# A nanobody against an Hpt domain, mutation by mutation

The surface we are looking at belongs to an Hpt domain-containing protein from Alphaproteobacteria. It spans two helices and a short strand, mixing greasy and charged side chains, and the starting nanobody covered it with its CDR2 and CDR3 loops.

Target: METKAKLRITIDKDLEDIVPGYLENREKDVILLPQAIRENNFDSLKMIGHRMKGSGAGYGFQQISDIGNSIEQAAAIQDLATIRDCLDQLIDYLGKIEVVYE

Starting nanobody: DVQLVESGGGLVNPGGSLRLSCAASGRDFSSDTMGWFRQAPGKEREFVVAILRFGATQDAVSLEGRFTISRDNAKNTVYLQINSLRPEDTAVYYCASRRGLPPDGLPTPEDFDYWGQGTLVTVSS

Structure prediction before any mutation:
Amino acid sequence: METKAKLRITIDKDLEDIVPGYLENREKDVILLPQAIRENNFDSLKMIGHRMKGSGAGYGFQQISDIGNSIEQAAAIQDLATIRDCLDQLIDYLGKIEVVYE
Amino acid sequence: DVQLVESGGGLVNPGGSLRLSCAASGRDFSSDTMGWFRQAPGKEREFVVAILRFGATQDAVSLEGRFTISRDNAKNTVYLQINSLRPEDTAVYYCASRRGLPPDGLPTPEDFDYWGQGTLVTVSS
Repeated sequence: METKAKLRITIDKDLEDIVPGYLENREKDVILLPQAIRENNFDSLKMIGHRMKGSGAGYGFQQISDIGNSIEQAAAIQDLATIRDCLDQLIDYLGKIEVVYE
Repeated sequence: DVQLVESGGGLVNPGGSLRLSCAASGRDFSSDTMGWFRQAPGKEREFVVAILRFGATQDAVSLEGRFTISRDNAKNTVYLQINSLRPEDTAVYYCASRRGLPPDGLPTPEDFDYWGQGTLVTVSS
């Protein structure tokens, strides 16, 4: 039962008005990734991975940056199996985080 | 007891607009994916639009963006705005929910755990 554990992420309260939109954009990536995988669109996969890699850690979501890096590297060598694993990790992460502002 | 109750269906003219509501109760639904499906006479239930936990939306491409979902977590309510109505939009519209994010791909009825009883939208021809 993978949805029972929650992961608390404590974020600077000054980012409270930004983080919700950031997380919404990561959900758009969850919608886009399956399409790019089905189409073998490695250019799109690399681009999505790159933007996740570059943004997550700055908001306190290191795992998003790590997943993005893995997607980008896997897309460069056309490794769809790794990209599917990364998508599953992203879905799980976004489902289990609970953001707390301090 | 979990319950989803749709409202706002009715008879409308082609080109018109309609707003459906889905009131959820029995628990907090703010972490759920909420969706709208429809079933026309003689057809299978088909995906219309969904809204994910953090607000991203996904719609069926064939509906050309005429269907907009929104949610109000404080009221445990989801809305469907339908614009530029056509006779082929005539159907029973169902609200549905699932915990968490859906699996990858286009949402199907099997991805959802809870369903309302539906509200009928009739577009005159």

Numbering is sequential along each chain, without an antibody scheme, and every mutation is the binder's. All structures and binding effects here are a model's best guesses, not measurements.

## 1. Positions 32, 58 and 102

Once aspartate 32 to histidine, glutamine 58 to glutamate and proline 102 to leucine were adopted, the binder was predicted to bind more tightly. His32 made no steady contact, while Glu58 and Leu102 only grazed the target's Ile31 and Ile91, respectively. Elsewhere, binder Asp28 gained a salt bridge to target Lys6. No single mutation could be credited, and all three entered the working design.

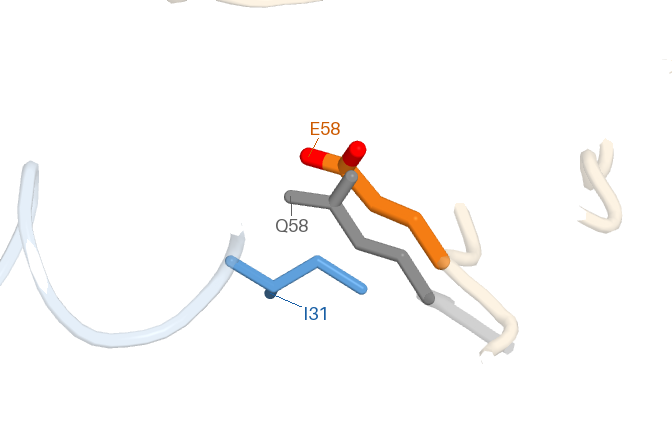
Glutamine 58 to glutamate beside Ile31, with the old side chain gray, the new one orange and target residues blue. Only one of the repeated predictions is pictured each time, with dashes for its possible hydrogen bonds; the text goes by what most predictions agree on, which may be fewer bonds.

## 2. Positions 54 and 58

For phenylalanine 54 to tyrosine with glutamate 58 to leucine, predicted affinity fell relative to the working design. Leu58 rested against target Ile31, but the ring at 54 traded target Ile97 for Glu24. Perhaps a hydroxyl suited that greasy spot poorly. We kept neither mutation.

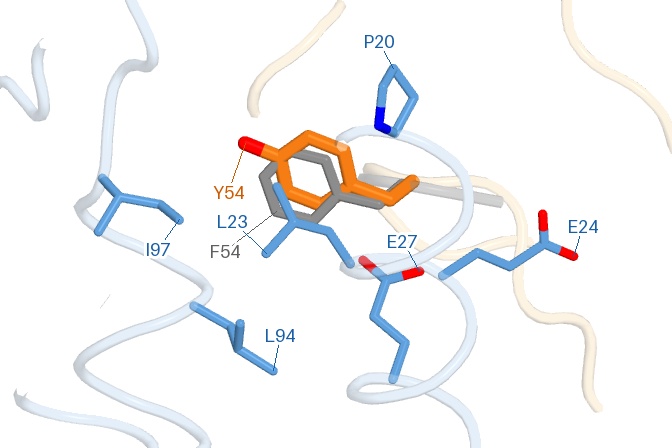
Phenylalanine 54 to tyrosine near target Leu23, Glu24 and Ile97.

## 3. Positions 54, 55 and 101

Our model estimated that phenylalanine 54 to tryptophan, glycine 55 to tyrosine and leucine 101 to tyrosine together sharply diminished binding. No reliable pose emerged. All three positions had touched the target, so any of the larger side chains might have been responsible.

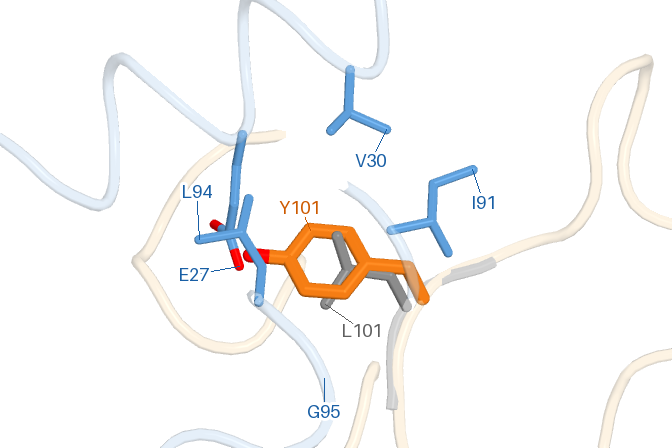
Leucine 101 to tyrosine, overlaid on the earlier pose, near target Val30, Ile91 and Leu94.

## 4. Positions 54, 55 and 104

With phenylalanine 54 to serine, glycine 55 to phenylalanine and aspartate 104 to serine, modelled binding became far looser, and the pose uncertain. The variant removed both a ring lying against target Leu23 and Ile97 and the charge that paired with target Arg84, leaving the blame unresolved.

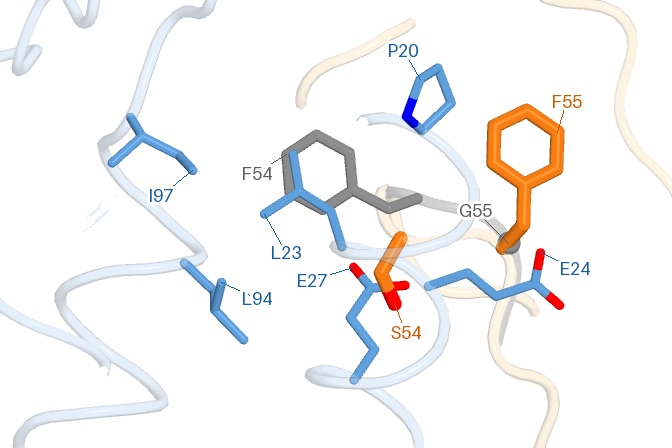
Phenylalanine 54 to serine and glycine 55 to phenylalanine, overlaid near target Leu23, Glu27 and Ile97.

## 5. Positions 58 and 101

For glutamate 58 back to glutamine with leucine 101 to tyrosine, predicted affinity rose. Gln58 still only brushed target Ile31. Tyr101 kept the leucine's contacts with target Ile91 and Leu94, lost Val30, and added a hydrogen bond to Glu27. A ring with a polar tip plausibly suited this mixed patch, though neither mutation was isolated. Both joined the working design.

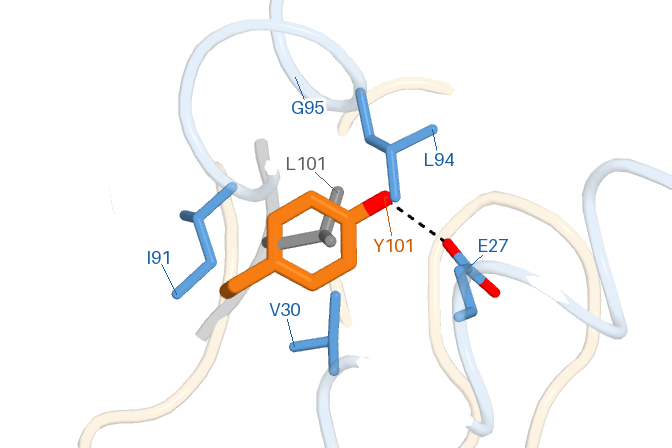
Leucine 101 to tyrosine near target Glu27, Ile91 and Leu94.

## 6. Positions 28, 55 and 104

Our model estimated that aspartate 28 to tyrosine, glycine 55 to aspartate and aspartate 104 to glycine greatly weakened binding. It could not place the binder convincingly. Possibly Asp55 repelled target Glu27, or the loss of Asp104's salt bridge, by then to target Arg38, mattered.

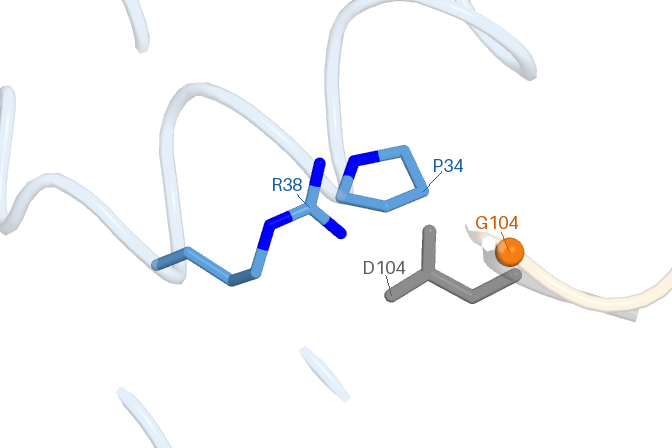
Aspartate 104 to glycine, overlaid near target Pro34 and Arg38.

## 7. Positions 53, 55 and 56

Once arginine 53 to serine, glycine 55 to aspartate and alanine 56 to histidine were introduced, expected binding was much looser, with no settled pose. Arg53 had hydrogen-bonded to the target backbone at Leu94, Gly95 and Ile97 and paired with Glu98. Serine could hardly reach so far, although its companions may also have hurt.

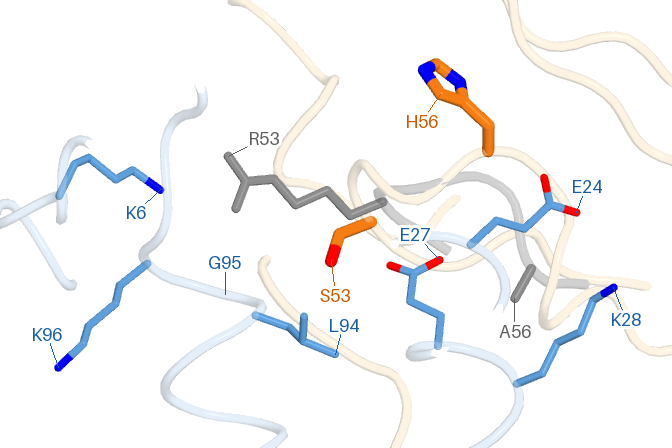
Arginine 53 to serine and alanine 56 to histidine, overlaid near target Glu27, Lys28 and Leu94.

## 8. Position 56

For alanine 56 to glutamine alone, predicted affinity fell steeply, and the pose became unreliable. The alanine's backbone had hydrogen-bonded to target Glu27 while the residue nestled against Glu27 and Lys28. There was probably little room for a longer side chain.

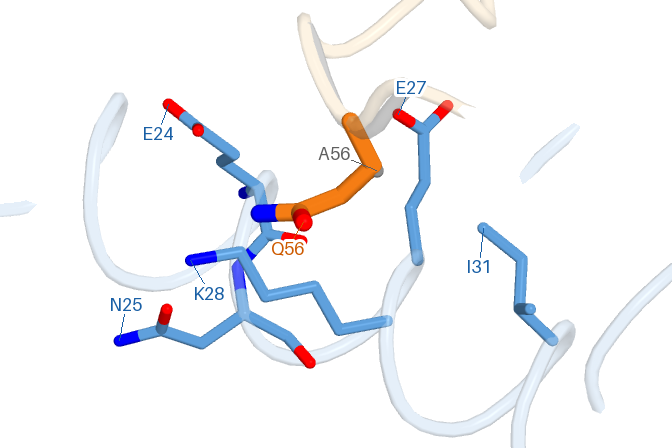
Alanine 56 to glutamine, overlaid near target Glu27 and Lys28.

## 9. Position 54

Our model estimated that phenylalanine 54 to serine severely diminished binding. No trustworthy pose remained. The ring had lain against target Leu23, Glu27, Leu94 and Ile97, and a small polar residue presumably left that patch unfilled. This mutation alone could have accounted for variant 4.

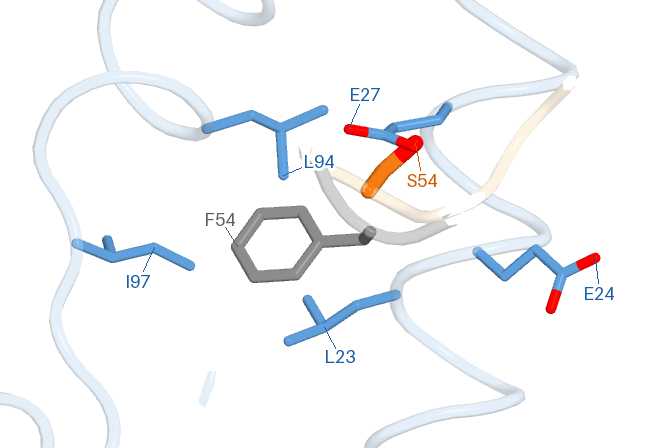
Phenylalanine 54 to serine, overlaid near target Leu23, Leu94 and Ile97.

## 10. Position 104

With aspartate 104 to tryptophan, the binder was predicted to bind about as before. It gave up target Pro34 and the Arg38 salt bridge for packing against Ile37, Arg84 and Leu87. The exchange was apparently even, and the working design kept aspartate.

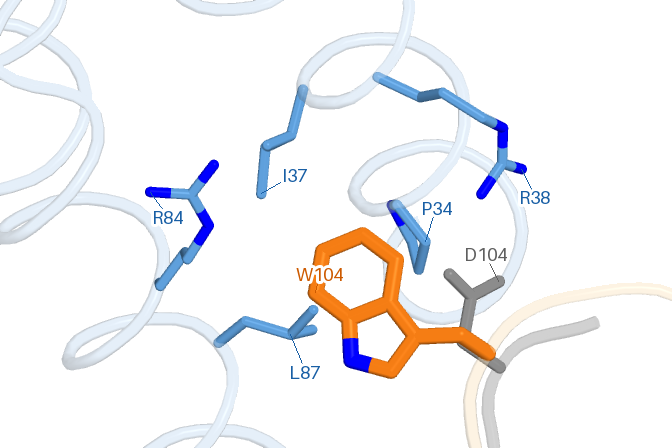
Aspartate 104 to tryptophan near target Ile37, Arg38 and Leu87.

## 11. Position 55

For glycine 55 to phenylalanine, predicted affinity rose. The backbone hydrogen bond to target Glu27 survived, but the ring gained no steady contact. Elsewhere, binder Asp28 was no longer close to the like-charged target Glu98, and binder Asp104 left target Pro34. The contacts offered no clear explanation. Phe55 entered the working design.

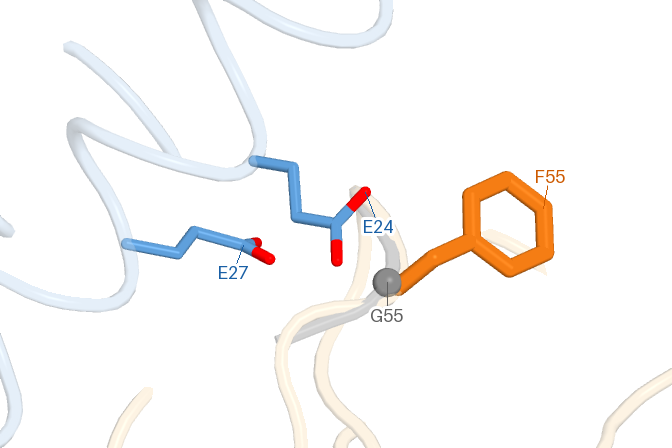
Glycine 55 to phenylalanine near target Glu24 and Glu27.

## 12. Position 56

Our model estimated that alanine 56 to leucine cut binding drastically, leaving no dependable pose. A greasy side chain thus fared like the polar glutamine, suggesting that size was the problem so close to target Glu27.

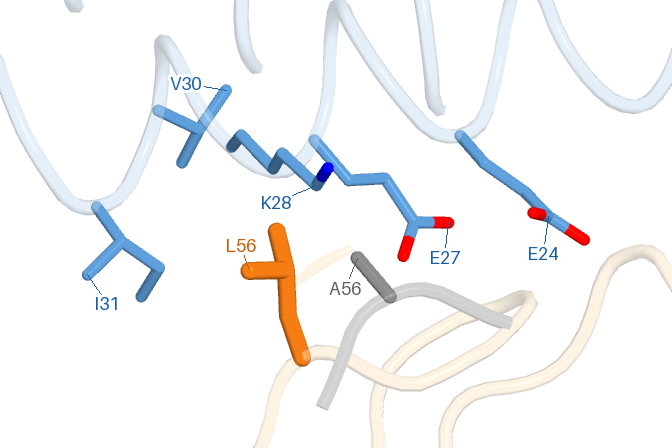
Alanine 56 to leucine, overlaid near target Glu27, Lys28 and Ile31.

## 13. Position 101

Once tyrosine 101 to tryptophan was introduced, computed binding was far looser. Yet tryptophan retained the hydrogen bond to target Glu27, packed against Val30, Ile91 and Leu94, and even added Gly95. Binder Ser31 lost its hydrogen bond to target Lys6, while binder Asp104 regained its salt bridge. These contacts did not explain so large a drop.

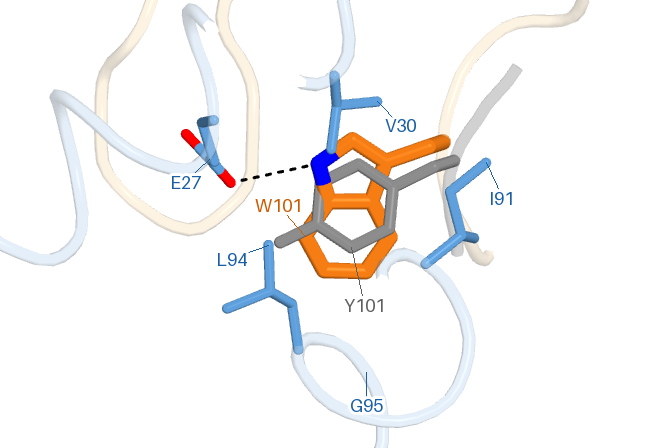
Tyrosine 101 to tryptophan near target Glu27, Leu94 and Gly95.

## 14. Positions 54, 56 and 101

For phenylalanine 54 to tryptophan, alanine 56 to glycine and tyrosine 101 to leucine, predicted affinity plunged, and the binder's placement was uncertain. All three original residues had touched target Glu27. Leucine could not supply the tyrosine's hydrogen bond, but the individual effects were inseparable.

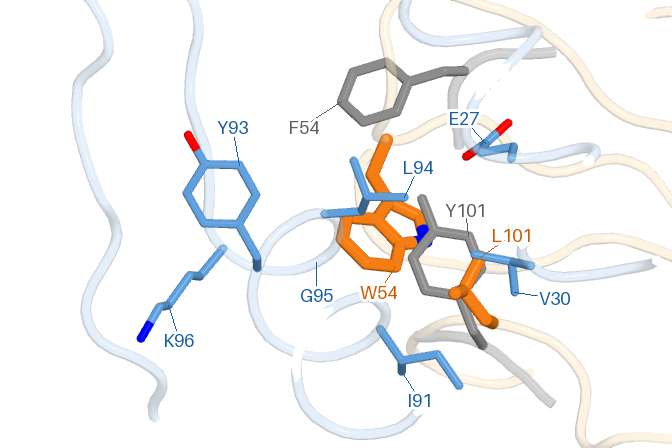
Phenylalanine 54 to tryptophan and tyrosine 101 to leucine, overlaid near target Glu27, Ile91 and Leu94.

## 15. Positions 52 and 54

Our model estimated that leucine 52 to isoleucine with phenylalanine 54 to valine greatly diminished binding. It found no convincing pose. Isoleucine's earlier branch may have fitted poorly against target Glu27 and Ile31, and valine was probably too short to replace the ring.

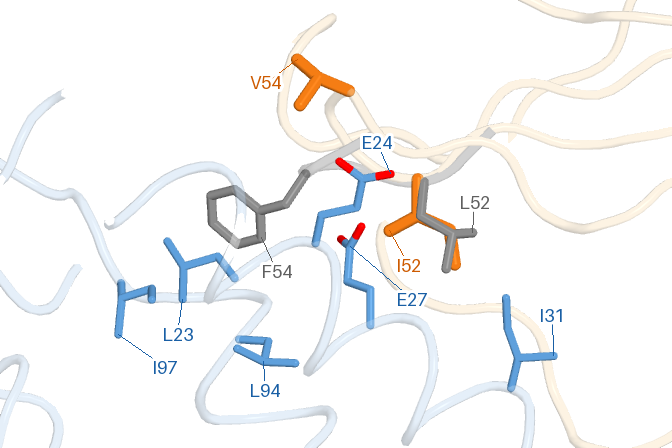
Leucine 52 to isoleucine and phenylalanine 54 to valine, overlaid near target Leu23, Glu27 and Ile31.

## 16. Positions 56 and 101

With alanine 56 to leucine and tyrosine 101 to leucine, expected binding was much weaker, without a credible pose. Leu56 had already done this alone, so we learned little about losing the tyrosine's hydrogen bond to target Glu27.

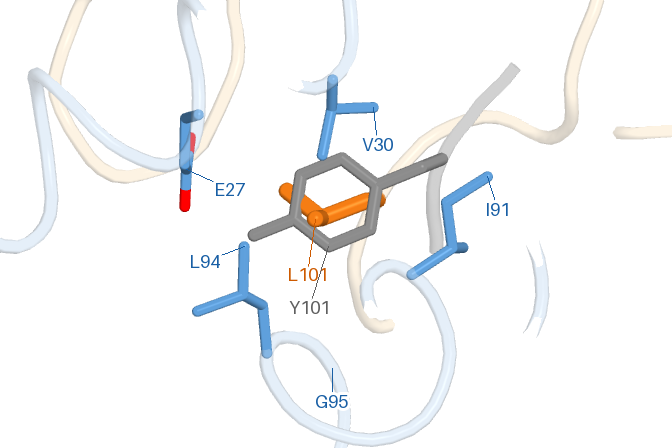
Tyrosine 101 to leucine near target Glu27, Val30 and Leu94.

## 17. Positions 28 and 53

For aspartate 28 to glutamate with arginine 53 to glutamate, predicted affinity fell sharply, and no firm pose emerged. Asp28 had only skimmed target Lys6, making position 53 the likelier cause: glutamate could not donate arginine's hydrogen bonds to the target backbone.

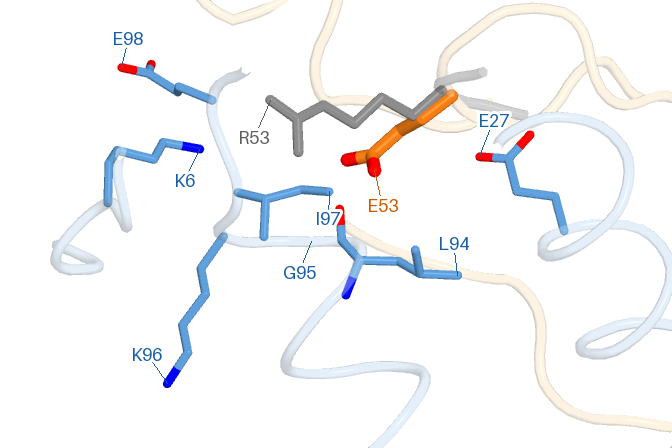
Arginine 53 to glutamate, overlaid near target Leu94, Gly95 and Ile97.

## What this target wants

The best design was variant 11, carrying His32, Phe55, Tyr101 and Leu102. It had a confidently modelled interface and was predicted to bind far better than the start.

Final nanobody: DVQLVESGGGLVNPGGSLRLSCAASGRDFSSHTMGWFRQAPGKEREFVVAILRFFATQDAVSLEGRFTISRDNAKNTVYLQINSLRPEDTAVYYCASRRGYLPDGLPTPEDFDYWGQGTLVTVSS

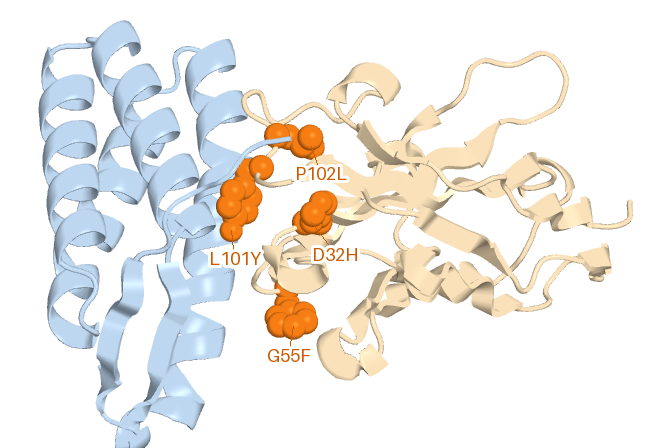
The final complex, target pale blue and binder pale orange, with side chains that differ from the start as orange spheres.

The predictions favored a binder built around target Glu27, held by backbone hydrogen bonds from binder residues 53 to 56. Within that loop, they favored phenylalanine at 54 against the target's Leu23, Leu94 and Ile97, phenylalanine over glycine at 55, and a small alanine at 56. Binder Arg53, reaching the target backbone, and Leu52, against target Ile31, also looked worth keeping, though neither was changed alone.

In CDR3, they favored tyrosine at 101, bonding to target Glu27 while covering Val30, Ile91 and Leu94. Position 104 accepted either aspartate or tryptophan. The clearest things to avoid were a small polar residue at 54, a longer side chain at 56 and tryptophan at 101, where an extra contact came with weaker predicted binding.